The target is a pentapeptide repeat-containing protein from Paenibacillus.

Target sequence: MNADSLVEANLDGYDLHRAILNNCDLMRASFRKAILRNADLGGANLSQADLTGASLIMCEMSNTVLDGANLINATCLYAVFKNASLIKADLTGANVRDADFQGAVLFGAVLRCGGLDRAKLLEAFFDESTIWPEGFNPLQQGAIYKKNL

Starting minibinder sequence: MKDFEDIVKFLKEIAKKNPNLSIKDLAKLMKKELLKVYPNVPEAVFYIAFRNAAQRDGAFSKEEVREFYELFKK

Modelled complex:
């Protein structure tokens, strides 16, 4: 196994509190119901990863690639997604209160989640395919509309 | 719930008891002993636990960390 390649790894249900996973290749890895509180995933590739029901409380996810990742029902309180890519990620039912999405790329992301009024969206990028909660206006939170070509 | 910290501690005790093993032989011993206690542990968990013991807890010398990384890089 490649030392930094954890593609399709099964980490379901593990308590990975404070684990260092930065810059790992975790494409299509599974973290269902895992505890990643205070874990460092900075710069990791989590494309198409399954984080369903995971606890990401205070998780460091700056510069991660979460494209197509499943974050359904994840707890993302205080999680840091600065400059992360969340293209087509699914956050349905997640709690993103006090999470930091500054500079994140949200094209096509499904953000039918709670806590967005308390999230930081300054300079987050979205397009016409991004799904927001009913009545939520991302422009009022400093998000930037960009046509995704 | 599976406790990753117990696995990290387990690997650190093996290293402490075997200070003169090459990193290759230490890794083999760690995996063998881990599987006796946790027979269904994924190889990914072993790698992450070793990485955390080395990086987070300073359990291995810089040379040992470099050698471990090279063994698993391929």
């Amino acid at each position: 196994m490649n030392a930094d390649s954890l593609v399709e790894a099964n980490l379901d249900g593990y308590d990975l509190h404070r684990a260092i996973l930065n810059n790992c290749d975790l494409m299509r890895a599974s973290f269902r119901k895992a505890i990643l509180r205070n874990a460092d995933l900075g710069g990791a590739n989590l494309s198409q990863a399954d984080l369903t029901g995971a606890s990401l409380i205070m998780c460091e996810m700056s510069n991660t690639v979460l494209d197509g990742a499943n974050l359904i029902n994840a707890t993302c309180l205080y999680a840091v997604f600065k400059n992360a890519s969340l293209i087509k990620a699914d956050l349905t039912g997640a709690n993103v209160r006090d999470a930091d999405f500054q500079g994140a790329v949200l094209f096509g992301a499904v953000l039918r989640c709670g806590g967005l009024d308390r999230a930081k969206l300054l300079e987050a990028f979205f397009d016409e395919s991004t799904i927001w909660p009913e009545g939520f206006n991302p422009l009022q939170q400093g998000a930037i509309y960009k046509k995704n070509l | 719930m599976k406790d990753f910290e117990d696995i990290v501690k387990f690997l650190k005790e093996i290293a402490k008891k075997n200070p003169n093993l090459s990193i290759k032989d230490l890794a083999k011993l760690m995996k063998k002993e881990l599987l006796k206690v946790y027979p269904n542990v994924p190889e990914a968990v072993f790698y992450i636990a070793f990485r955390n013991a080395a990086q987070r807890d300073g359990a291995f010398s810089k040379e040992e960390v470099r050698e471990f990384y090279e063994l698993f890089k391929k």

All structures and binding outcomes here are computed predictions, untested by experiment.

## Round 1: N52T

Problem: The binder's Asn52, in helix 3, touches target Ala19 and Ile20 and hydrogen-bonds to the Ile20 backbone. Does N52T retain less predicted affinity than the starting design, our first incumbent?

Solution: No, it holds more, and becomes the incumbent. Thr52 keeps the bond and contact with Ile20, while binder Arg51, Gln55 and Arg56 gain contacts with target Cys24, Ile20 and Arg18, respectively. Compact, polar threonine may let this helix settle closer.

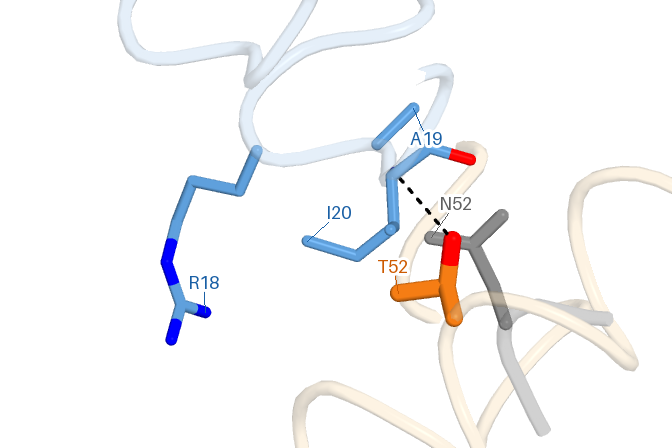
N52T, with the old side chain in gray, the new in orange, and target Arg18, Ala19 and Ile20 in blue. Each close-up shows one of several predicted models, with close polar atoms joined by dashes; the text goes by what most predictions agree on, which may be fewer bonds.

## Round 2: E5R+I48A

Problem: Binder Glu5, in helix 1, forms a salt bridge with target Arg18, and Ile48, in helix 3, nestles among target Leu6, Leu11 and Leu21. Does E5R+I48A retain, exceed or fall short of the incumbent's predicted binding?

Solution: It falls far short, and no reliable bound arrangement emerges. Arginine could repel target Arg18, and alanine could leave the leucines uncovered, but this round cannot apportion the blame.

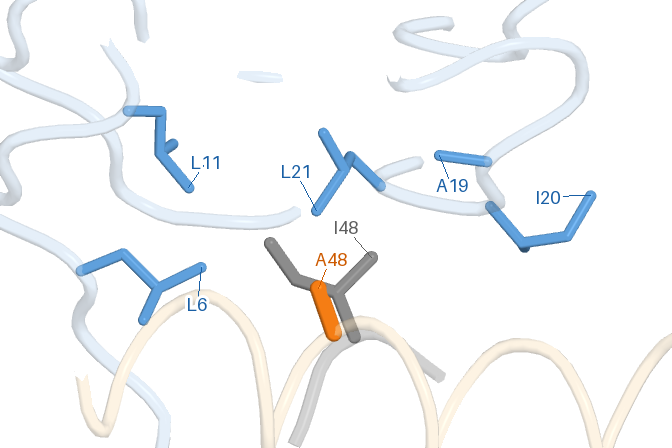
I48A beside target Leu6, Leu11 and Leu21.

## Round 3: I48K

Problem: Now only binder Ile48, the partner of those target leucines, changes. Would you expect I48K to bind more tightly or more loosely than the incumbent?

Solution: Far more loosely, by prediction, and again the binder cannot be placed with confidence. The leucine patch probably needs a sizable hydrophobic partner, and burying lysine's charge there would be costly.

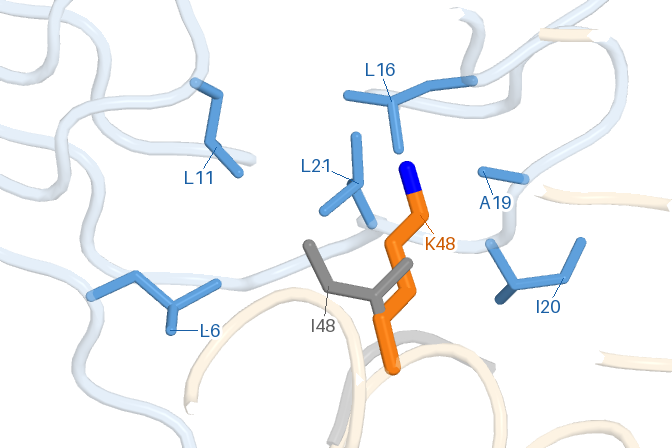
I48K laid onto the earlier design's pose, near target Leu6, Leu11, Leu16 and Leu21.

## Round 4: E5Q

Problem: Return to binder Glu5 and its salt bridge with target Arg18. Does E5Q retain less predicted affinity than the incumbent?

Solution: No, it retains about the same, and the incumbent stays. Gln5 lies against target Asp15 and His17, hydrogen-bonding to their backbones and the histidine side chain. These bonds may offset the lost salt bridge, so a negative charge seems dispensable here.

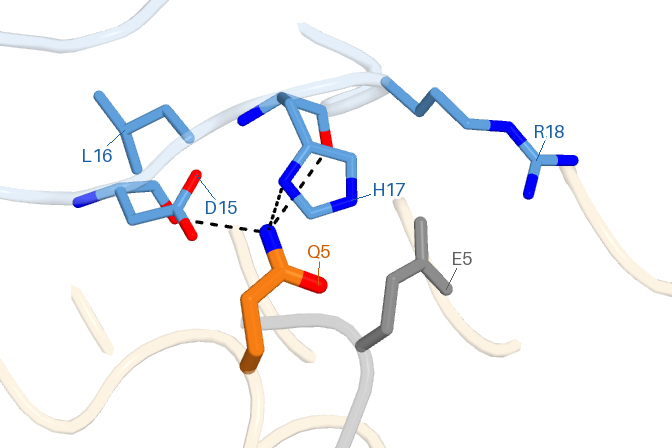
E5Q with target Asp15, Leu16, His17 and Arg18.

## Round 5: F4A

Problem: Binder Phe4, in helix 1, rests against target Leu16 and Ala19. Does F4A retain, exceed or fall short of the incumbent's modelled binding?

Solution: It exceeds it and is carried forward. Ala4 still touches Leu16 and makes a backbone hydrogen bond with target Asp15, while binder Thr52 picks up Ala19. Removing the bulky ring plausibly helps the two backbones meet.

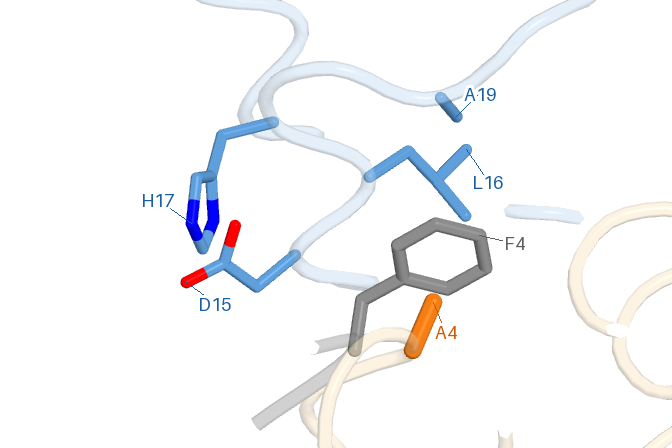
F4A near target Asp15, Leu16 and Ala19.

## Round 6: E5D

Problem: In this incumbent, binder Glu5 touches target His17 as well as pairing with Arg18. Can you tell me whether E5D binds more tightly or more loosely?

Solution: Much more loosely, the prediction says, so Glu5 stays. Asp5 only grazes His17, the salt bridge is gone, and binder Gln55 loses a hydrogen bond to target Asn22. Aspartate has the same charge but is one carbon shorter, which suggests that reach matters.

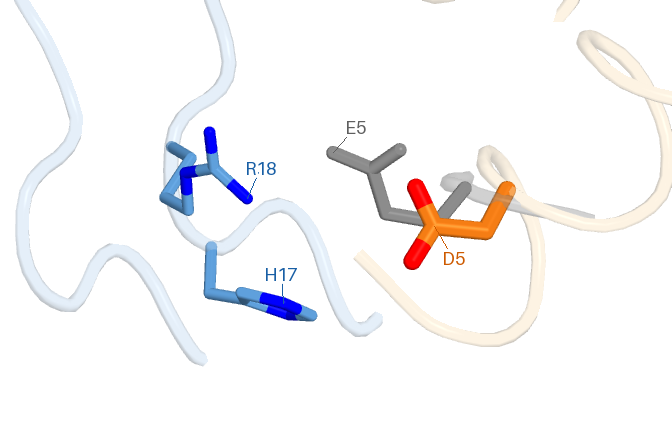
E5D beside target His17 and Arg18.

## Round 7: V45A+R51L

Problem: In the binder's helix 3, Val45 contacts target Tyr14. Binder Arg51 touches target Cys24 and hydrogen-bonds to the Ile20 and Asn22 backbones and the Asn22 side chain. Does V45A+R51L retain less predicted affinity than the incumbent?

Solution: Yes, far less, and the pair is dropped. There is no dependable complex to inspect. Leucine cannot supply arginine's side-chain hydrogen bonds, and alanine offers Tyr14 less surface, so either replacement or both could be responsible.

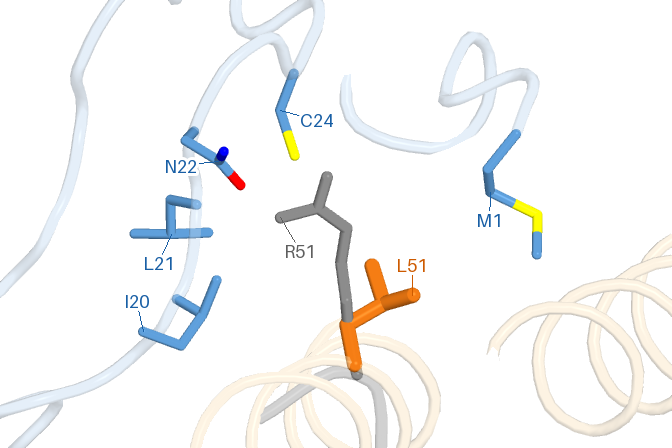
R51L laid onto the earlier design's pose, near target Ile20, Asn22 and Cys24.

## Round 8: E5V+R56H

Problem: Binder Glu5 engages target His17 and Arg18. Binder Arg56, in helix 3, lies along target Ile20 and Arg18, bonding to the latter's backbone despite their like charges. Does E5V+R56H retain, exceed or fall short of the incumbent's computed binding?

Solution: It falls far short and is set aside. Val5 touches target Asp15 and His17 and forms a backbone bond with Asp15, but has no salt bridge. His56 scarcely reaches Arg18 or Ile20. Binder Gln55 loses its bond to target Asn22, and a new salt bridge from binder Arg66 to target Asp4 apparently cannot compensate. Both shortened side chains may contribute.

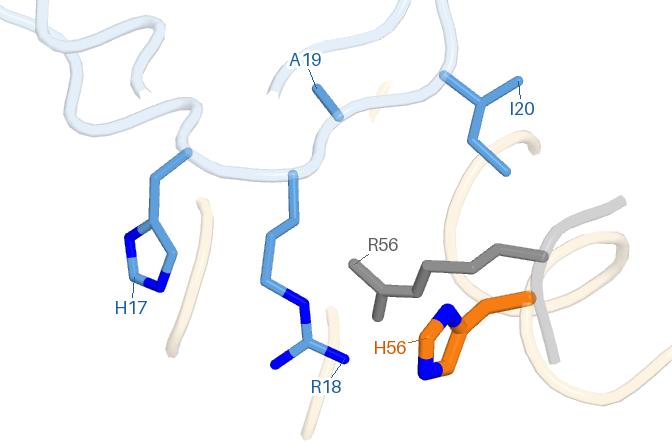
R56H with target His17, Arg18, Ala19 and Ile20.

## Round 9: I23P+Y69F

Problem: Binder Ile23, in helix 2, has no lasting target contact. Binder Tyr69, in helix 4, touches target Met1, Asn2 and Ala3 and hydrogen-bonds to the Asn2 backbone. Would you say I23P+Y69F binds more tightly or more loosely than the incumbent?

Solution: More tightly, as modelled, and both replacements are kept. Pro23 makes no persistent contact either, and Phe69 merely brushes target Met1. The contacts do not explain the gain, and neither replacement can be credited alone.

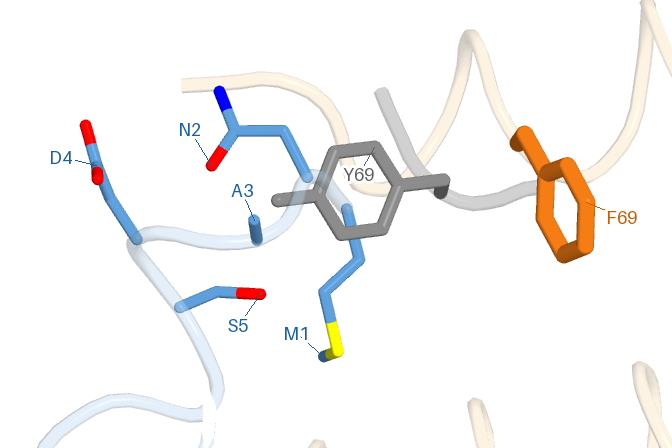
Y69F near target Met1, Asn2 and Ala3.

## Round 10: K9E

Problem: Binder Lys9, in helix 1, does not consistently touch the target. Does K9E retain less predicted affinity than the incumbent?

Solution: No, it retains about the same, and Lys9 stays. Glu9 also finds no regular partner, which is probably why reversing the charge matters so little.

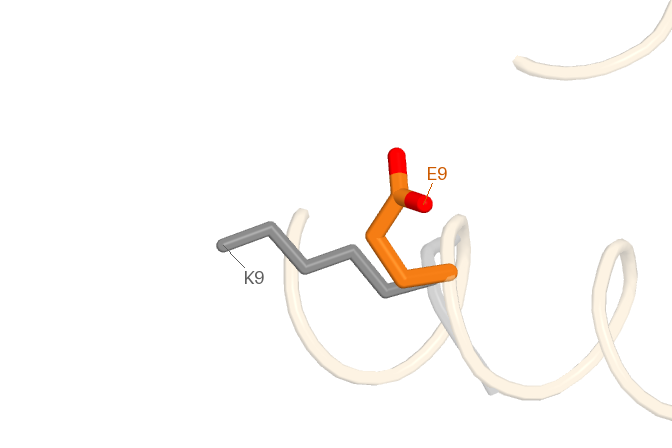
K9E, with no target residue close enough to be drawn.

## Round 11: D3S+F10V

Problem: Asp3, in the binder's opening loop, sits against the like-charged target Asp15, while Phe10, in helix 1, has no stable target contact. Does D3S+F10V retain, exceed or fall short of the incumbent's predicted binding?

Solution: It roughly retains it, and the incumbent stands. Ser3 still touches Asp15, and Val10 remains outside the interface. Any relief of charge repulsion may be small, or offset by the other replacement.

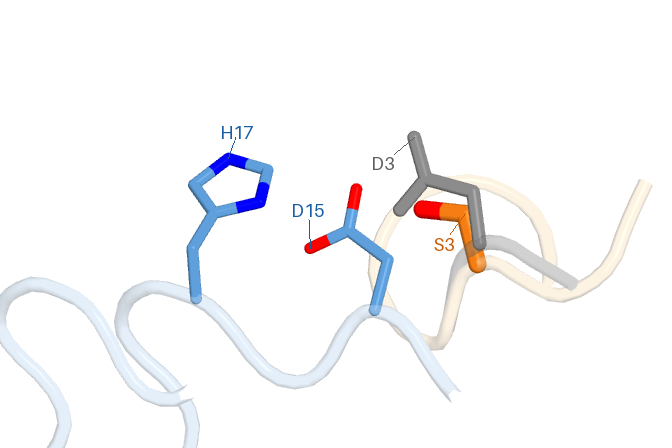
D3S beside target Asp15 and His17.

## Round 12: A44I+Y47F

Problem: In the binder's helix 3, Ala44 skims target Leu6, Ala9 and Leu11, and Tyr47 leans on Leu6. Will A44I+Y47F bind more tightly or more loosely than the incumbent?

Solution: More loosely, by prediction, so neither is kept. Ile44 presses against Leu6 and Ala9, Phe47 contacts target Ala3 instead of Leu6, and binder Pro42 loses target Tyr14. Added bulk may displace the helix, or the tyrosine hydroxyl may be missed; this pair cannot tell us which.

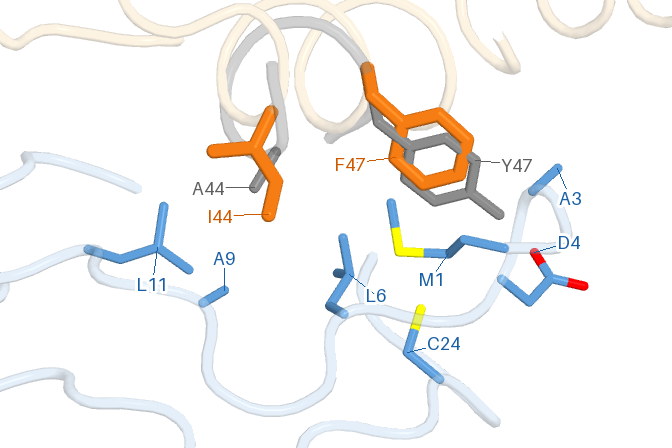
A44I+Y47F with target Ala3, Asp4, Leu6, Ala9 and Leu11.

## Round 13: E5V

Problem: Binder Glu5 still touches target His17 and pairs with Arg18. Does E5V on its own retain less computed affinity than the incumbent?

Solution: Yes, far less, and it is discarded. Val5 keeps the His17 contact, but the salt bridge disappears, as does the bond from binder Gln55 to target Asn22. Taken with glutamine and aspartate, valine suggests that this position needs both length and a polar tip. E5V could also account for round 8, leaving the effect of R56H unknown.

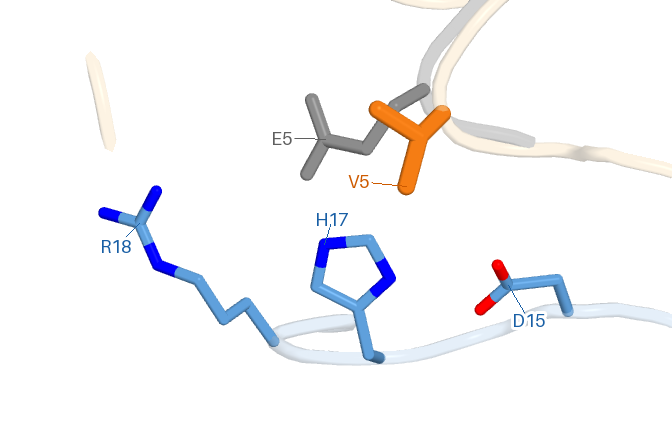
E5V near target Asp15, His17 and Arg18.

## Round 14: K2P+D3S

Problem: In the binder's opening loop, Lys2 touches target Tyr14 and shares a backbone hydrogen bond with target Asp15, while Asp3 sits against that same aspartate. Does K2P+D3S retain, exceed or fall short of the incumbent's modelled binding?

Solution: It exceeds it and becomes the incumbent. Pro2 hardly meets Tyr14, and Ser3 contacts Asp15 without repulsion. Binder Met1 gains target Gly13 and Tyr14, and binder Ala4 gains contact with Leu16. Proline may stiffen the loop in a useful shape. D3S brought no gain alongside F10V, but neither replacement is tested alone, so the credit belongs to the pair.

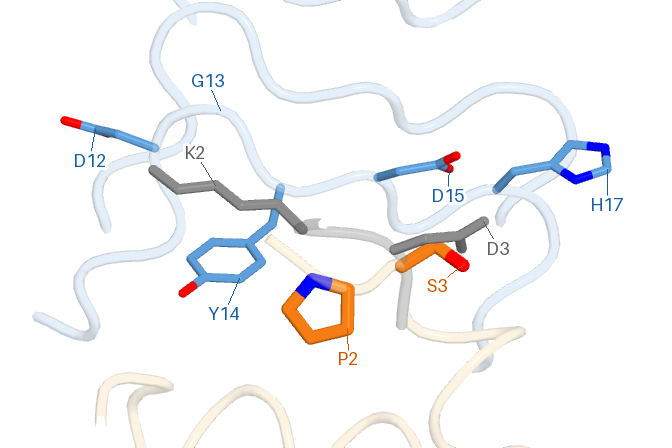
K2P+D3S with target Gly13, Tyr14 and Asp15.

## Round 15: M1W+V45S

Problem: Binder Met1 now lies against target Gly13 and Tyr14, and binder Val45 meets Tyr14 from helix 3. Would you expect M1W+V45S to bind more tightly or more loosely than the incumbent?

Solution: Far more loosely, as computed, and the incumbent stays. Trp1 keeps only Tyr14, and Ser45 makes just glancing contact with target Leu11 and Tyr14. Binder Val41 loses Tyr14, although Ile48 gains target Leu16. Thinner hydrophobic cover around Tyr14 is a plausible cause, but the replacements' separate effects are unknown.

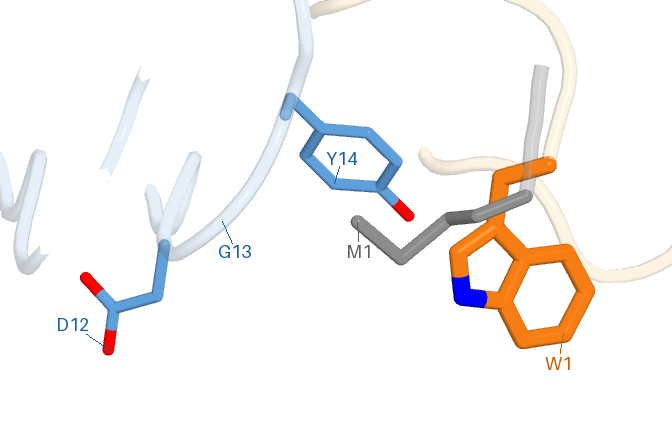
M1W beside target Asp12, Gly13 and Tyr14.

## Round 16: A4S+F69L

Problem: Binder Ala4 touches target Leu16 and makes a backbone hydrogen bond with Asp15, while binder Phe69 only grazes target Ala3. Does A4S+F69L retain less predicted affinity than the incumbent?

Solution: No, it retains about the same, and is not adopted. Ser4 preserves alanine's interactions, Leu69 brushes target Met1, and binder Glu5 gains contact with target His17. Another small residue seems acceptable at position 4, and position 69 appears peripheral.

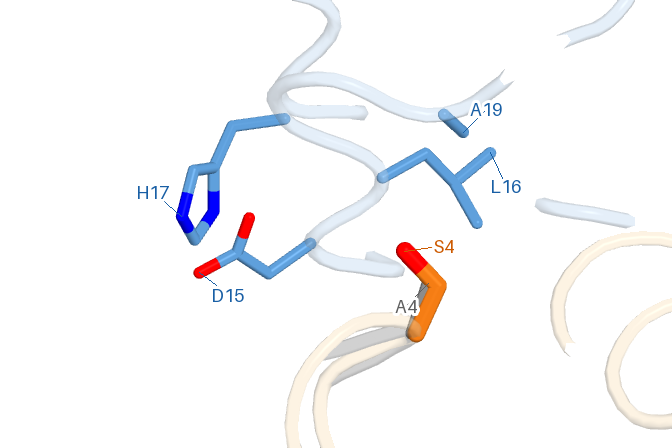
A4S near target Asp15, Leu16, His17 and Ala19.

## The resulting design

The best design carries K2P+D3S+F4A+I23P+N52T+Y69F. It is predicted to bind far better than the start, with a confidently modelled interface.

Final sequence: MPSAEDIVKFLKEIAKKNPNLSPKDLAKLMKKELLKVYPNVPEAVFYIAFRTAAQRDGAFSKEEVREFFELFKK

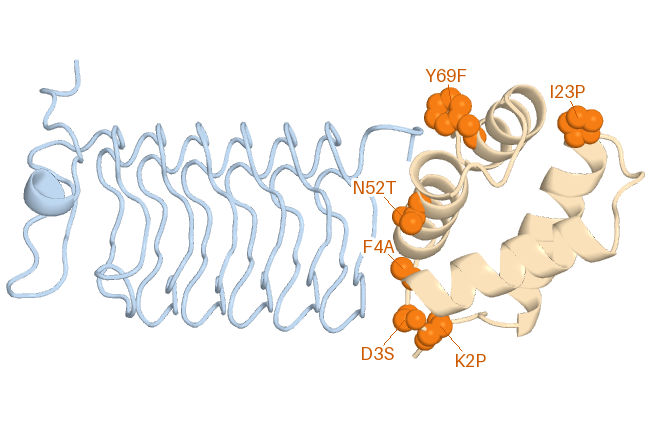
The whole final complex, with the target in pale blue, the binder in pale orange, and side chains that differ from the start as orange spheres.

## What does this target want?

The predictions favor a hydrophobic center, with binder Ile48 against target Leu6, Leu11 and Leu21, and binder Met1, Val41, Pro42 and Val45 around target Tyr14. Beside it, helix 3 supplies hydrogen bonds: Tyr47 to target Asp4, and Arg51, Thr52, Gln55 and Arg56 to the target stretch from Arg18 to Asn22. Of these polar choices, only threonine at 52 is supported by a single replacement.

Near the binder's start, they favor a small residue at 4, whose backbone meets target Asp15, and a long polar one at 5, either glutamate or glutamine. Pro2 with Ser3 helps as a pair, as does Pro23 with Phe69, the latter for unclear reasons.

They disfavor lysine at binder position 48 and short side chains at 5. On the less direct evidence of paired replacements, they also caution against shrinking Val45 or Ile48, removing Arg51's polar end, or enlarging Ala44 while taking away Tyr47's hydroxyl.